The target is the regulatory protein RecX from Actinomycetota: MSARTPAGRVLSEQPEDSPTAVDQAADPLAVAREIALRQLTVRARSRQELAKALARKGVPEATAEQVLDRLTEVGLIDDAAFARDWLAAGGRRQRSRRALMAELGEKGVDREIIQDAVAELDSDQDYAVARAYAERKAVSLARLEPQVRYRRLTGALARRGFPSSVVAQVAREVLADLDVLDGGELEV

The starting nanobody, numbered sequentially along its chain: DVQLVESGGGLVQPGGSLRLSCAASGFTINDLTTGWFRQAPGKEREFIGAILRGDTEPYYAVSEKGRFTISRDNSKNTLYLQMNSLRPEDTAVYYCAAMKPYYGRSFPEAFTYWGQGTLVTVSS

Folding the sequences together gives this model.
Amino acid sequence: MSARTPAGRVLSEQPEDSPTAVDQAADPLAVAREIALRQLTVRARSRQELAKALARKGVPEATAEQVLDRLTEVGLIDDAAFARDWLAAGGRRQRSRRALMAELGEKGVDREIIQDAVAELDSDQDYAVARAYAERKAVSLARLEPQVRYRRLTGALARRGFPSSVVAQVAREVLADLDVLDGGELEV
Amino acid sequence: DVQLVESGGGLVQPGGSLRLSCAASGFTINDLTTGWFRQAPGKEREFIGAILRGDTEPYYAVSEKGRFTISRDNSKNTLYLQMNSLRPEDTAVYYCAAMKPYYGRSFPEAFTYWGQGTLVTVSS
């Protein structure tokens, strides 16, 4: 294979004694960066997955840490985003939540990051369920005064056990949509 | 509003050189990873190389053969592609691209902002 890399290897009709070989030997950080970026070309990786890949290629730990810190700084490594994507994809395939979290732990993702990602996913699911219920309930509230609608709707959502932040958000959004349908927003 | 505008494309003879420019607006070029792609007629878009945000050293695709050099001039908010020893198979539309500051996908797929492209034709 003849491709330009940080090590500078070039396709040539000449035999192997080329000036680019000297350039290739000069920068171990560039070599490590290329190894890491190739791994990321296949799929997103946790920091620890990349650290292990670099170690398997013989990259010294200090060099690997420099590369991984830089890739984290520029946003190509993000264990929080990795965890969220891992959980979401596994959830769509109906895989066990516990198994997905254990896999993230094996990939070196910090426990707090895993827990935050689970909480975010559950909040989205709670919102979707609460929204659907509130839309159905709001039809029966359409003839009531706006303050009464809000009180009744939030009460109904709270009795179903949704978190208070979800209750407030959903009620405001659904009732704002109801006001548009009733023409209250269109009289101007 | 992130915008990228390529220029410098045109007709060049085999063995010639060409320098493409990519003027960035709506962001400081050093703040996003930026790079070059190309798409030859009937082929899929091919990654050439990029400079990671805040870096000075480019990263080149494995298939890149060392005839192309990427550089960035932060004072002009511009990314460059210097192409030397051009061959007819280098004929393509060349695209400048930038990443979002954060992206949890594969590296080439992380490029989400694109220029309109500039055509380079290498022909006698």

Every structure and every effect on binding described here comes from computation, not from experiment.

Q: Does the nanobody variant p.Arg53Phe/p.Tyr59Arg do anything to binding at all?

A: Yes, it weakens predicted binding, so the starting design remains the reference, the best so far. In the reference's CDR2 loop, Arg53 hydrogen-bonds with target Arg70 and Glu73 and rests on Val74, while Tyr59 lies against target Glu34 and Leu37. The variant cannot be placed reliably, and neither mutation can be blamed alone.

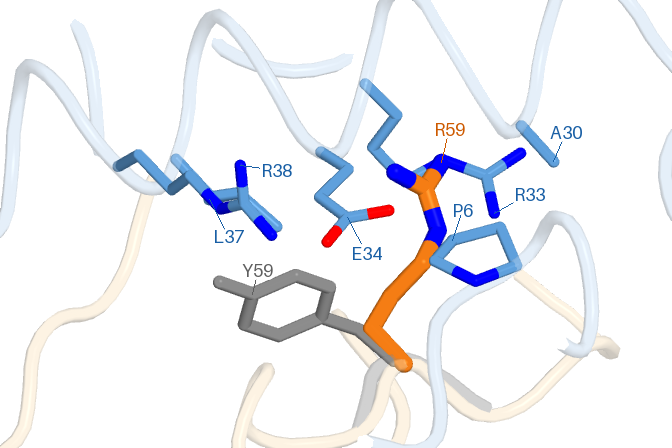
Mutation p.Tyr59Arg overlaid on the reference pose, with the old side chain gray, the new one orange, and target residues, including Glu34, Leu37 and Arg38, blue. These views use one predicted model apiece and draw its polar contacts as dashes; the discussion ignores those that don't recur across predictions.

Q: What does p.Asp55Asn/p.Tyr59Gln do to binding?

A: It is predicted to weaken it. Binder Asp55 forms a salt bridge with target Arg70. Asparagine lacks the charge for this, and glutamine lacks the broad ring of Tyr59. Either loss could matter, though the variant's pose is uncertain.

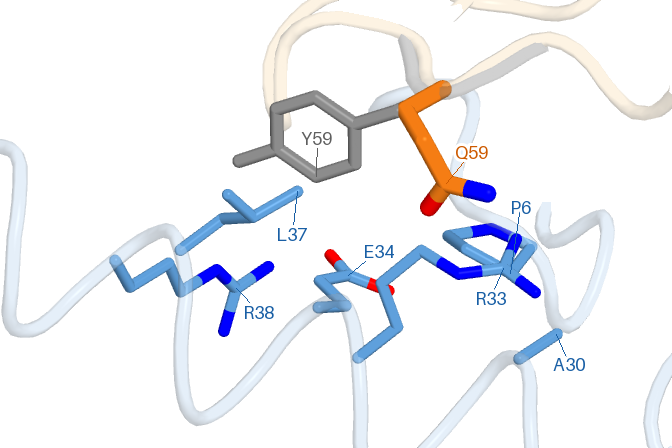
Mutation p.Tyr59Gln overlaid on the reference pose, near target Glu34 and Leu37.

Q: Does p.Thr33Ile/p.Asp55Tyr sacrifice binding strength?

A: Yes, predicted strength drops, and no clear pose emerges. Binder Thr33, in CDR1, has no lasting target contact, so suspicion falls on losing the salt bridge to target Arg70, although the mutations are not tested separately.

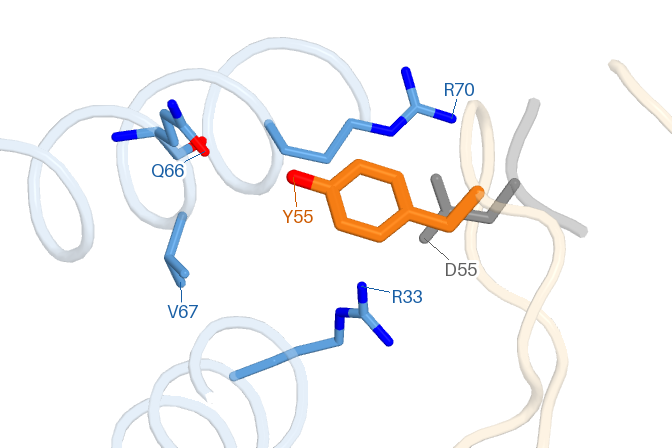
Mutation p.Asp55Tyr overlaid on the reference pose, near target Arg33 and Arg70.

Q: Is p.Gly104Arg a gain-of-affinity substitution?

A: No, it reduces the predicted affinity of this reference. Gly104, in the binder's CDR3, only grazes target Ala44, Ala81 and Asp85. A long, charged side chain may be hard to fit into this loop, but no dependable pose is available to confirm that.

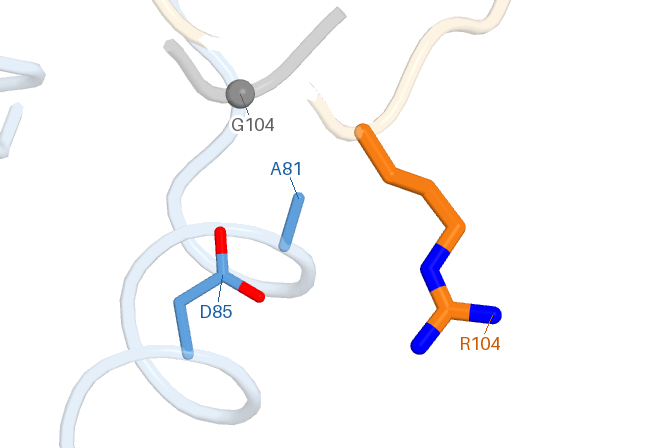
Mutation p.Gly104Arg overlaid on the reference pose, near target Ala81 and Asp85.

Q: If we introduce p.Tyr59Val, should we expect the binder to improve?

A: No, expect a decline. Here binder Tyr59 changes alone, and that is enough to leave the docking uncertain. Valine is hydrophobic but short, which suggests that covering target Glu34 and Leu37 takes the reach and flat surface of a ring.

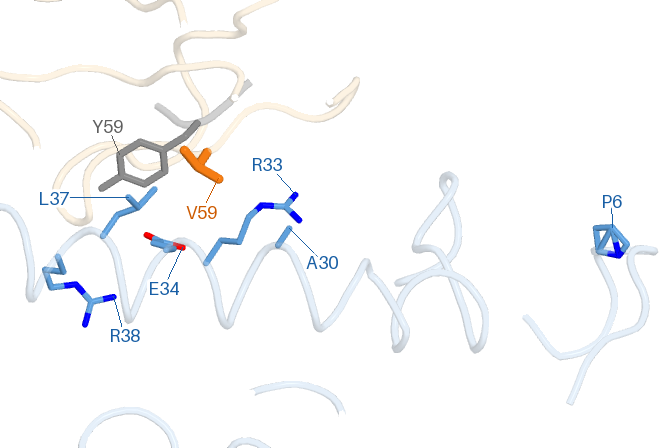
Mutation p.Tyr59Val, with target Glu34, Leu37 and Arg38.

Q: Does p.Phe107Arg affect binding at all?

A: Yes, modelled binding weakens. Binder Phe107 nestles among target Leu37, Leu40 and Leu76, and its backbone hydrogen-bonds to that of Leu40. The variant finds no convincing placement, plausibly because burying a charge among leucines is costly.

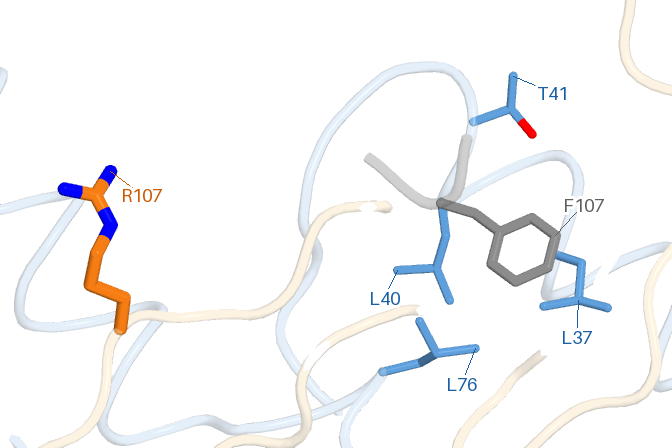
Mutation p.Phe107Arg overlaid on the reference pose, among target Leu37, Leu40 and Leu76.

Q: What does p.Leu52Gln do to binding?

A: It weakens computed binding and leaves the pose unresolved. Binder Leu52 only brushes target Arg33, Leu71 and Leu76. Those surroundings are largely nonpolar, however, so a glutamine amide might shed water without finding a hydrogen-bond partner in return.

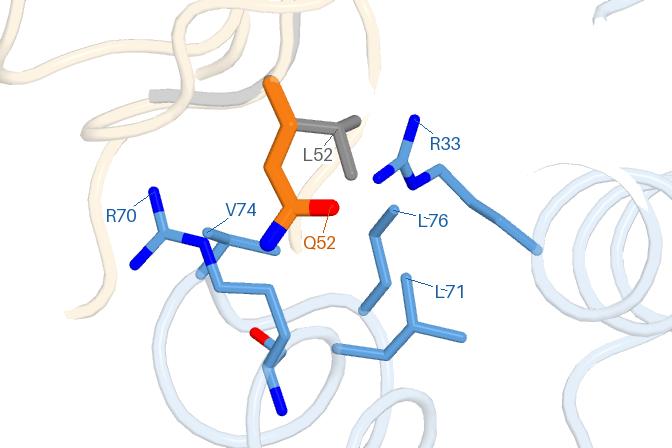
Mutation p.Leu52Gln overlaid on the reference pose, near target Arg33, Leu71 and Leu76.

Q: Does p.Arg105Leu/p.Ser106Glu sacrifice binding strength?

A: Yes, a loss is predicted. Binder Arg105 skims target Ala44, and binder Ser106 sits against target Arg43. Glutamate might seem a natural partner for that arginine, but there is no trustworthy pose to show a salt bridge, and either mutation could be responsible.

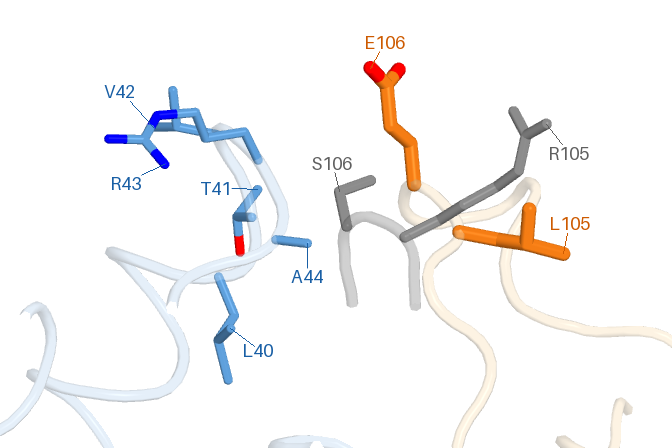
Mutations p.Arg105Leu/p.Ser106Glu overlaid on the reference pose, near target Arg43 and Ala44.

Q: Is p.Arg53Gly a gain-of-affinity substitution?

A: No, predicted affinity falls, and the binder's placement becomes doubtful. Glycine could in principle keep the backbone hydrogen bond to target Arg70, but it has no side chain to reach the Glu73 backbone or cover Val74. Those losses, or a floppier loop, may explain the decline.

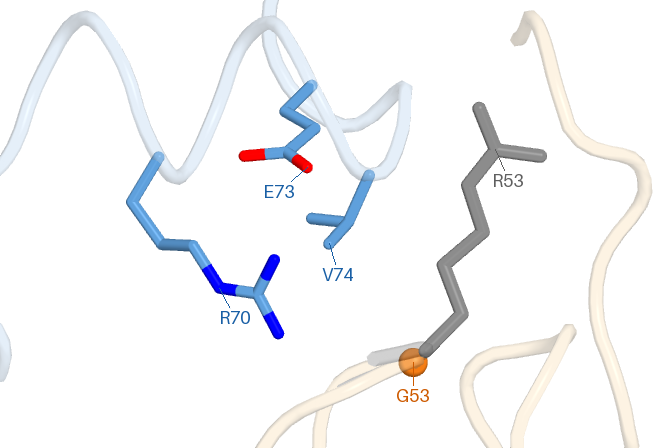
Mutation p.Arg53Gly, with target Arg70, Glu73 and Val74.

Q: If we introduce p.Gly54Glu, should we expect an improvement?

A: No, expect no meaningful change. Like glycine, the glutamate makes only glancing contact with target Arg70, so a nearby opposite charge does not guarantee a salt bridge. Binder Tyr102 gains contact with target Leu76, to no evident benefit, and the mutation is not kept.

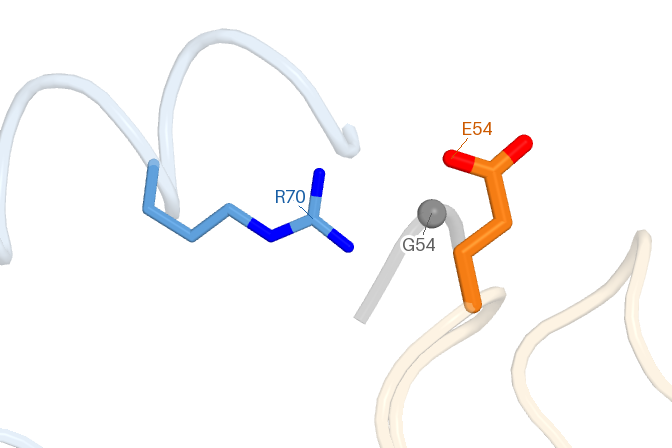
Mutation p.Gly54Glu, with target Arg70.

Q: Does p.Glu57Tyr/p.Tyr102Glu do anything to binding?

A: Not really, it is predicted to be neutral. The pose shifts, and binder position 57 trades a faint contact with target Arg33 for packing against Val10. Binder position 102 stops leaning on target Asp78 and merely grazes Gly75. Gain and loss may cancel, and the starting design is still the reference.

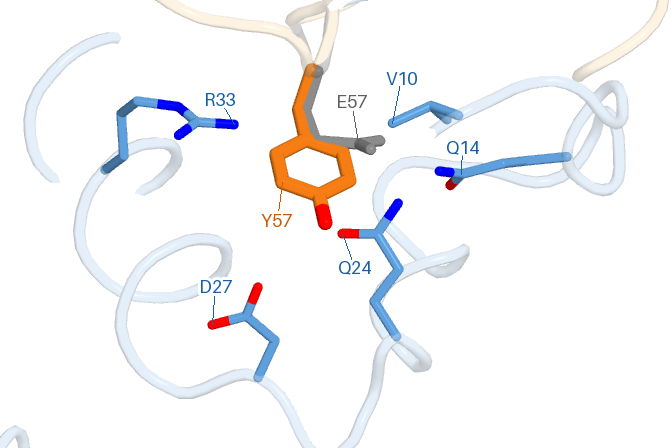
Mutation p.Glu57Tyr, with the old binder overlaid on the new pose, near target Val10 and Arg33.

Q: What does p.Arg105Gly do to binding?

A: It strengthens predicted binding, and this variant becomes the reference. Binder Arg105 lightly touches target Ala44, and glycine lightly touches Ala44 and Leu76, so the contacts explain little. Glycine may let CDR3 bend more comfortably, or it may help to remove a positive charge near target Arg43.

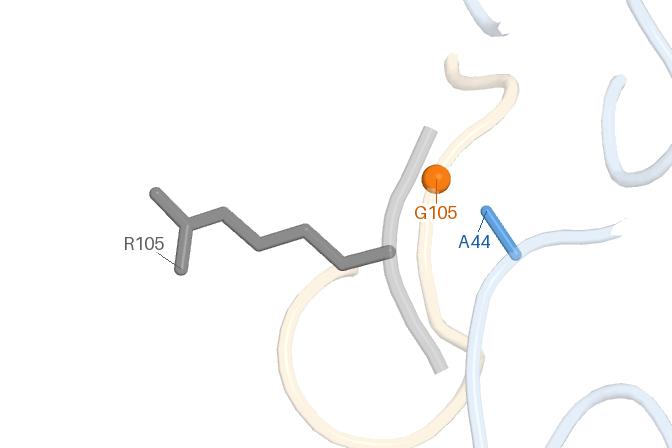
Mutation p.Arg105Gly, with target Ala44.

Q: Does p.Glu57Thr/p.Pro108Leu sacrifice binding strength?

A: No, predicted strength improves, and both mutations join the reference. Binder position 57 keeps its backbone hydrogen bond to target Arg33, and position 108 still rests on target Thr41. Leucine may fit more snugly, or threonine may steady the backbone, but the partners are unchanged and neither mutation can claim the credit.

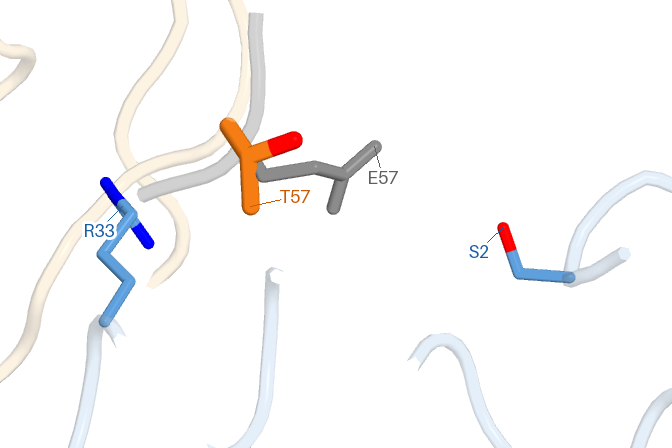
Mutation p.Glu57Thr, with target Ser2 and Arg33.

Q: Is p.Arg53Trp/p.Thr57Tyr a gain-of-affinity pair?

A: No, it sharply reduces predicted affinity and is discarded. In the reference, Arg53 engages target Arg70, Glu73 and Val74, while the Thr57 backbone bonds to target Arg33. Bulky rings may disrupt this largely polar arrangement, although the variant gives no credible pose to inspect.

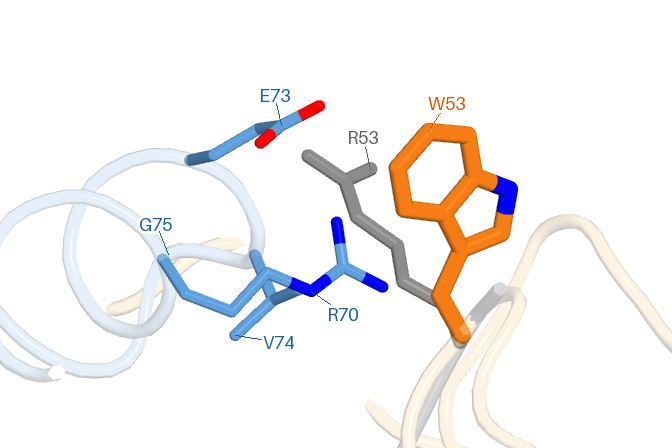
Mutation p.Arg53Trp overlaid on the reference pose, near target Arg70, Glu73 and Val74.

Q: If we introduce p.Phe107Met, should we expect the binder to improve?

A: No, expect about the same binding, so Phe107 stays. Methionine keeps the backbone hydrogen bond to target Leu40 and the packing against Leu40 and Leu76, while exchanging Leu37 for Thr41. Set beside the arginine result, this suggests that the site needs nonpolar bulk, aromatic or not.

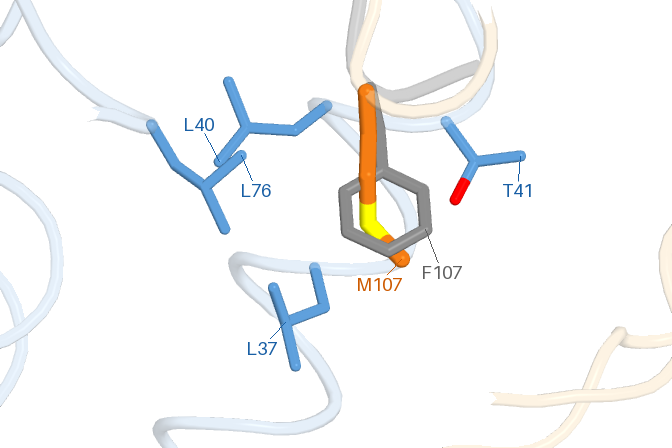
Mutation p.Phe107Met, with target Leu37, Leu40, Thr41 and Leu76.

Q: Does p.Gly104Arg do anything to binding when made in the current reference?

A: Yes, it greatly strengthens predicted binding and is carried forward. Binder Gly104 skims target Ala44, Asp78, Ala81, Phe82 and Asp85, whereas Arg104 only brushes Gly75, so its direct contacts do not explain the gain. The same mutation harms the starting design, which lacks Thr57, Gly105 and Leu108. Perhaps the neighboring Gly105 now supplies the flexibility the loop needs, or spares it from having adjacent arginines.

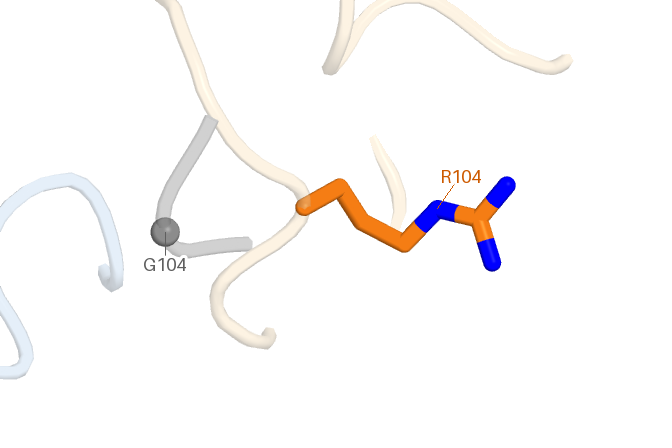
Mutation p.Gly104Arg, with the old binder overlaid on the new pose and no target residue close enough to draw.

Q: What does p.Leu52Gly do to binding?

A: It severely weakens predicted binding, so the reference stands. Binder Leu52 now presses against target Leu37, and without its side chain the model settles on no firm pose. Together with the glutamine result, this suggests that leucine fills a space at the edge of a hydrophobic patch.

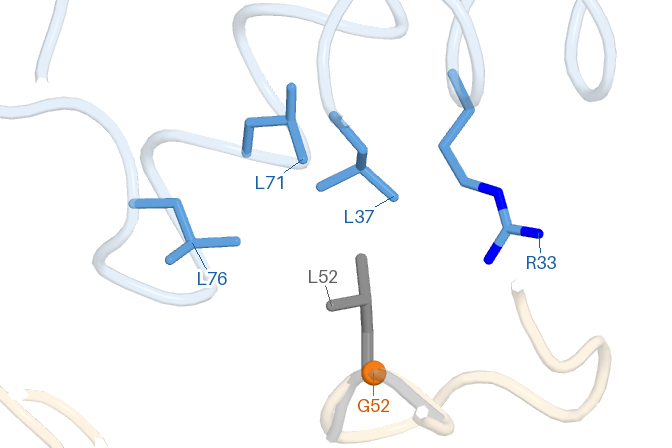
Mutation p.Leu52Gly overlaid on the reference pose, near target Leu37, Leu71 and Leu76.

The best design overall carries p.Glu57Thr/p.Gly104Arg/p.Arg105Gly/p.Pro108Leu and is predicted to bind far better than the start, with a confidently modelled interface: DVQLVESGGGLVQPGGSLRLSCAASGFTINDLTTGWFRQAPGKEREFIGAILRGDTTPYYAVSEKGRFTISRDNSKNTLYLQMNSLRPEDTAVYYCAAMKPYYRGSFLEAFTYWGQGTLVTVSS

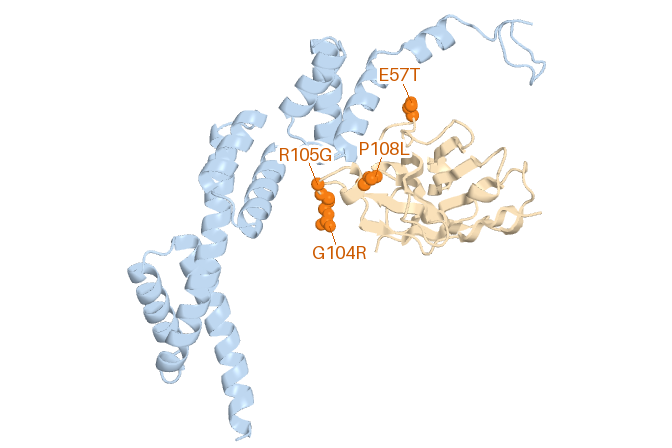
The final complex, with the target pale blue, the binder pale orange and the side chains that differ from the start as orange spheres.

The predictions favor a binder that covers RecX's Leu37, Leu40 and Leu76 with nonpolar side chains: Leu52, Met99, and phenylalanine or methionine at 107. Binder Tyr59 is preferred over every replacement tried, and in the final model it lies along target Glu34, Leu37 and Arg38 and hydrogen-bonds to Thr41 and the Leu37 backbone. Binder Tyr103, never mutated, bonds backbone to backbone with target Gly75 and spreads over Leu76, Ile77, Asp78, Ala81 and Phe82.

Around that core, the predictions favor keeping binder Arg53 against target Glu73 and Val74, and an acidic Asp55, which ends up pairing with target Arg33 and Arg70. Binder Thr57 and Leu108 are favored as a pair, glycine is favored at 105, and Arg104 is favored only in the background that carries all three. They argue against putting a charge at 107, making 52 polar or tiny, and shortening the side chains at 53 or 59.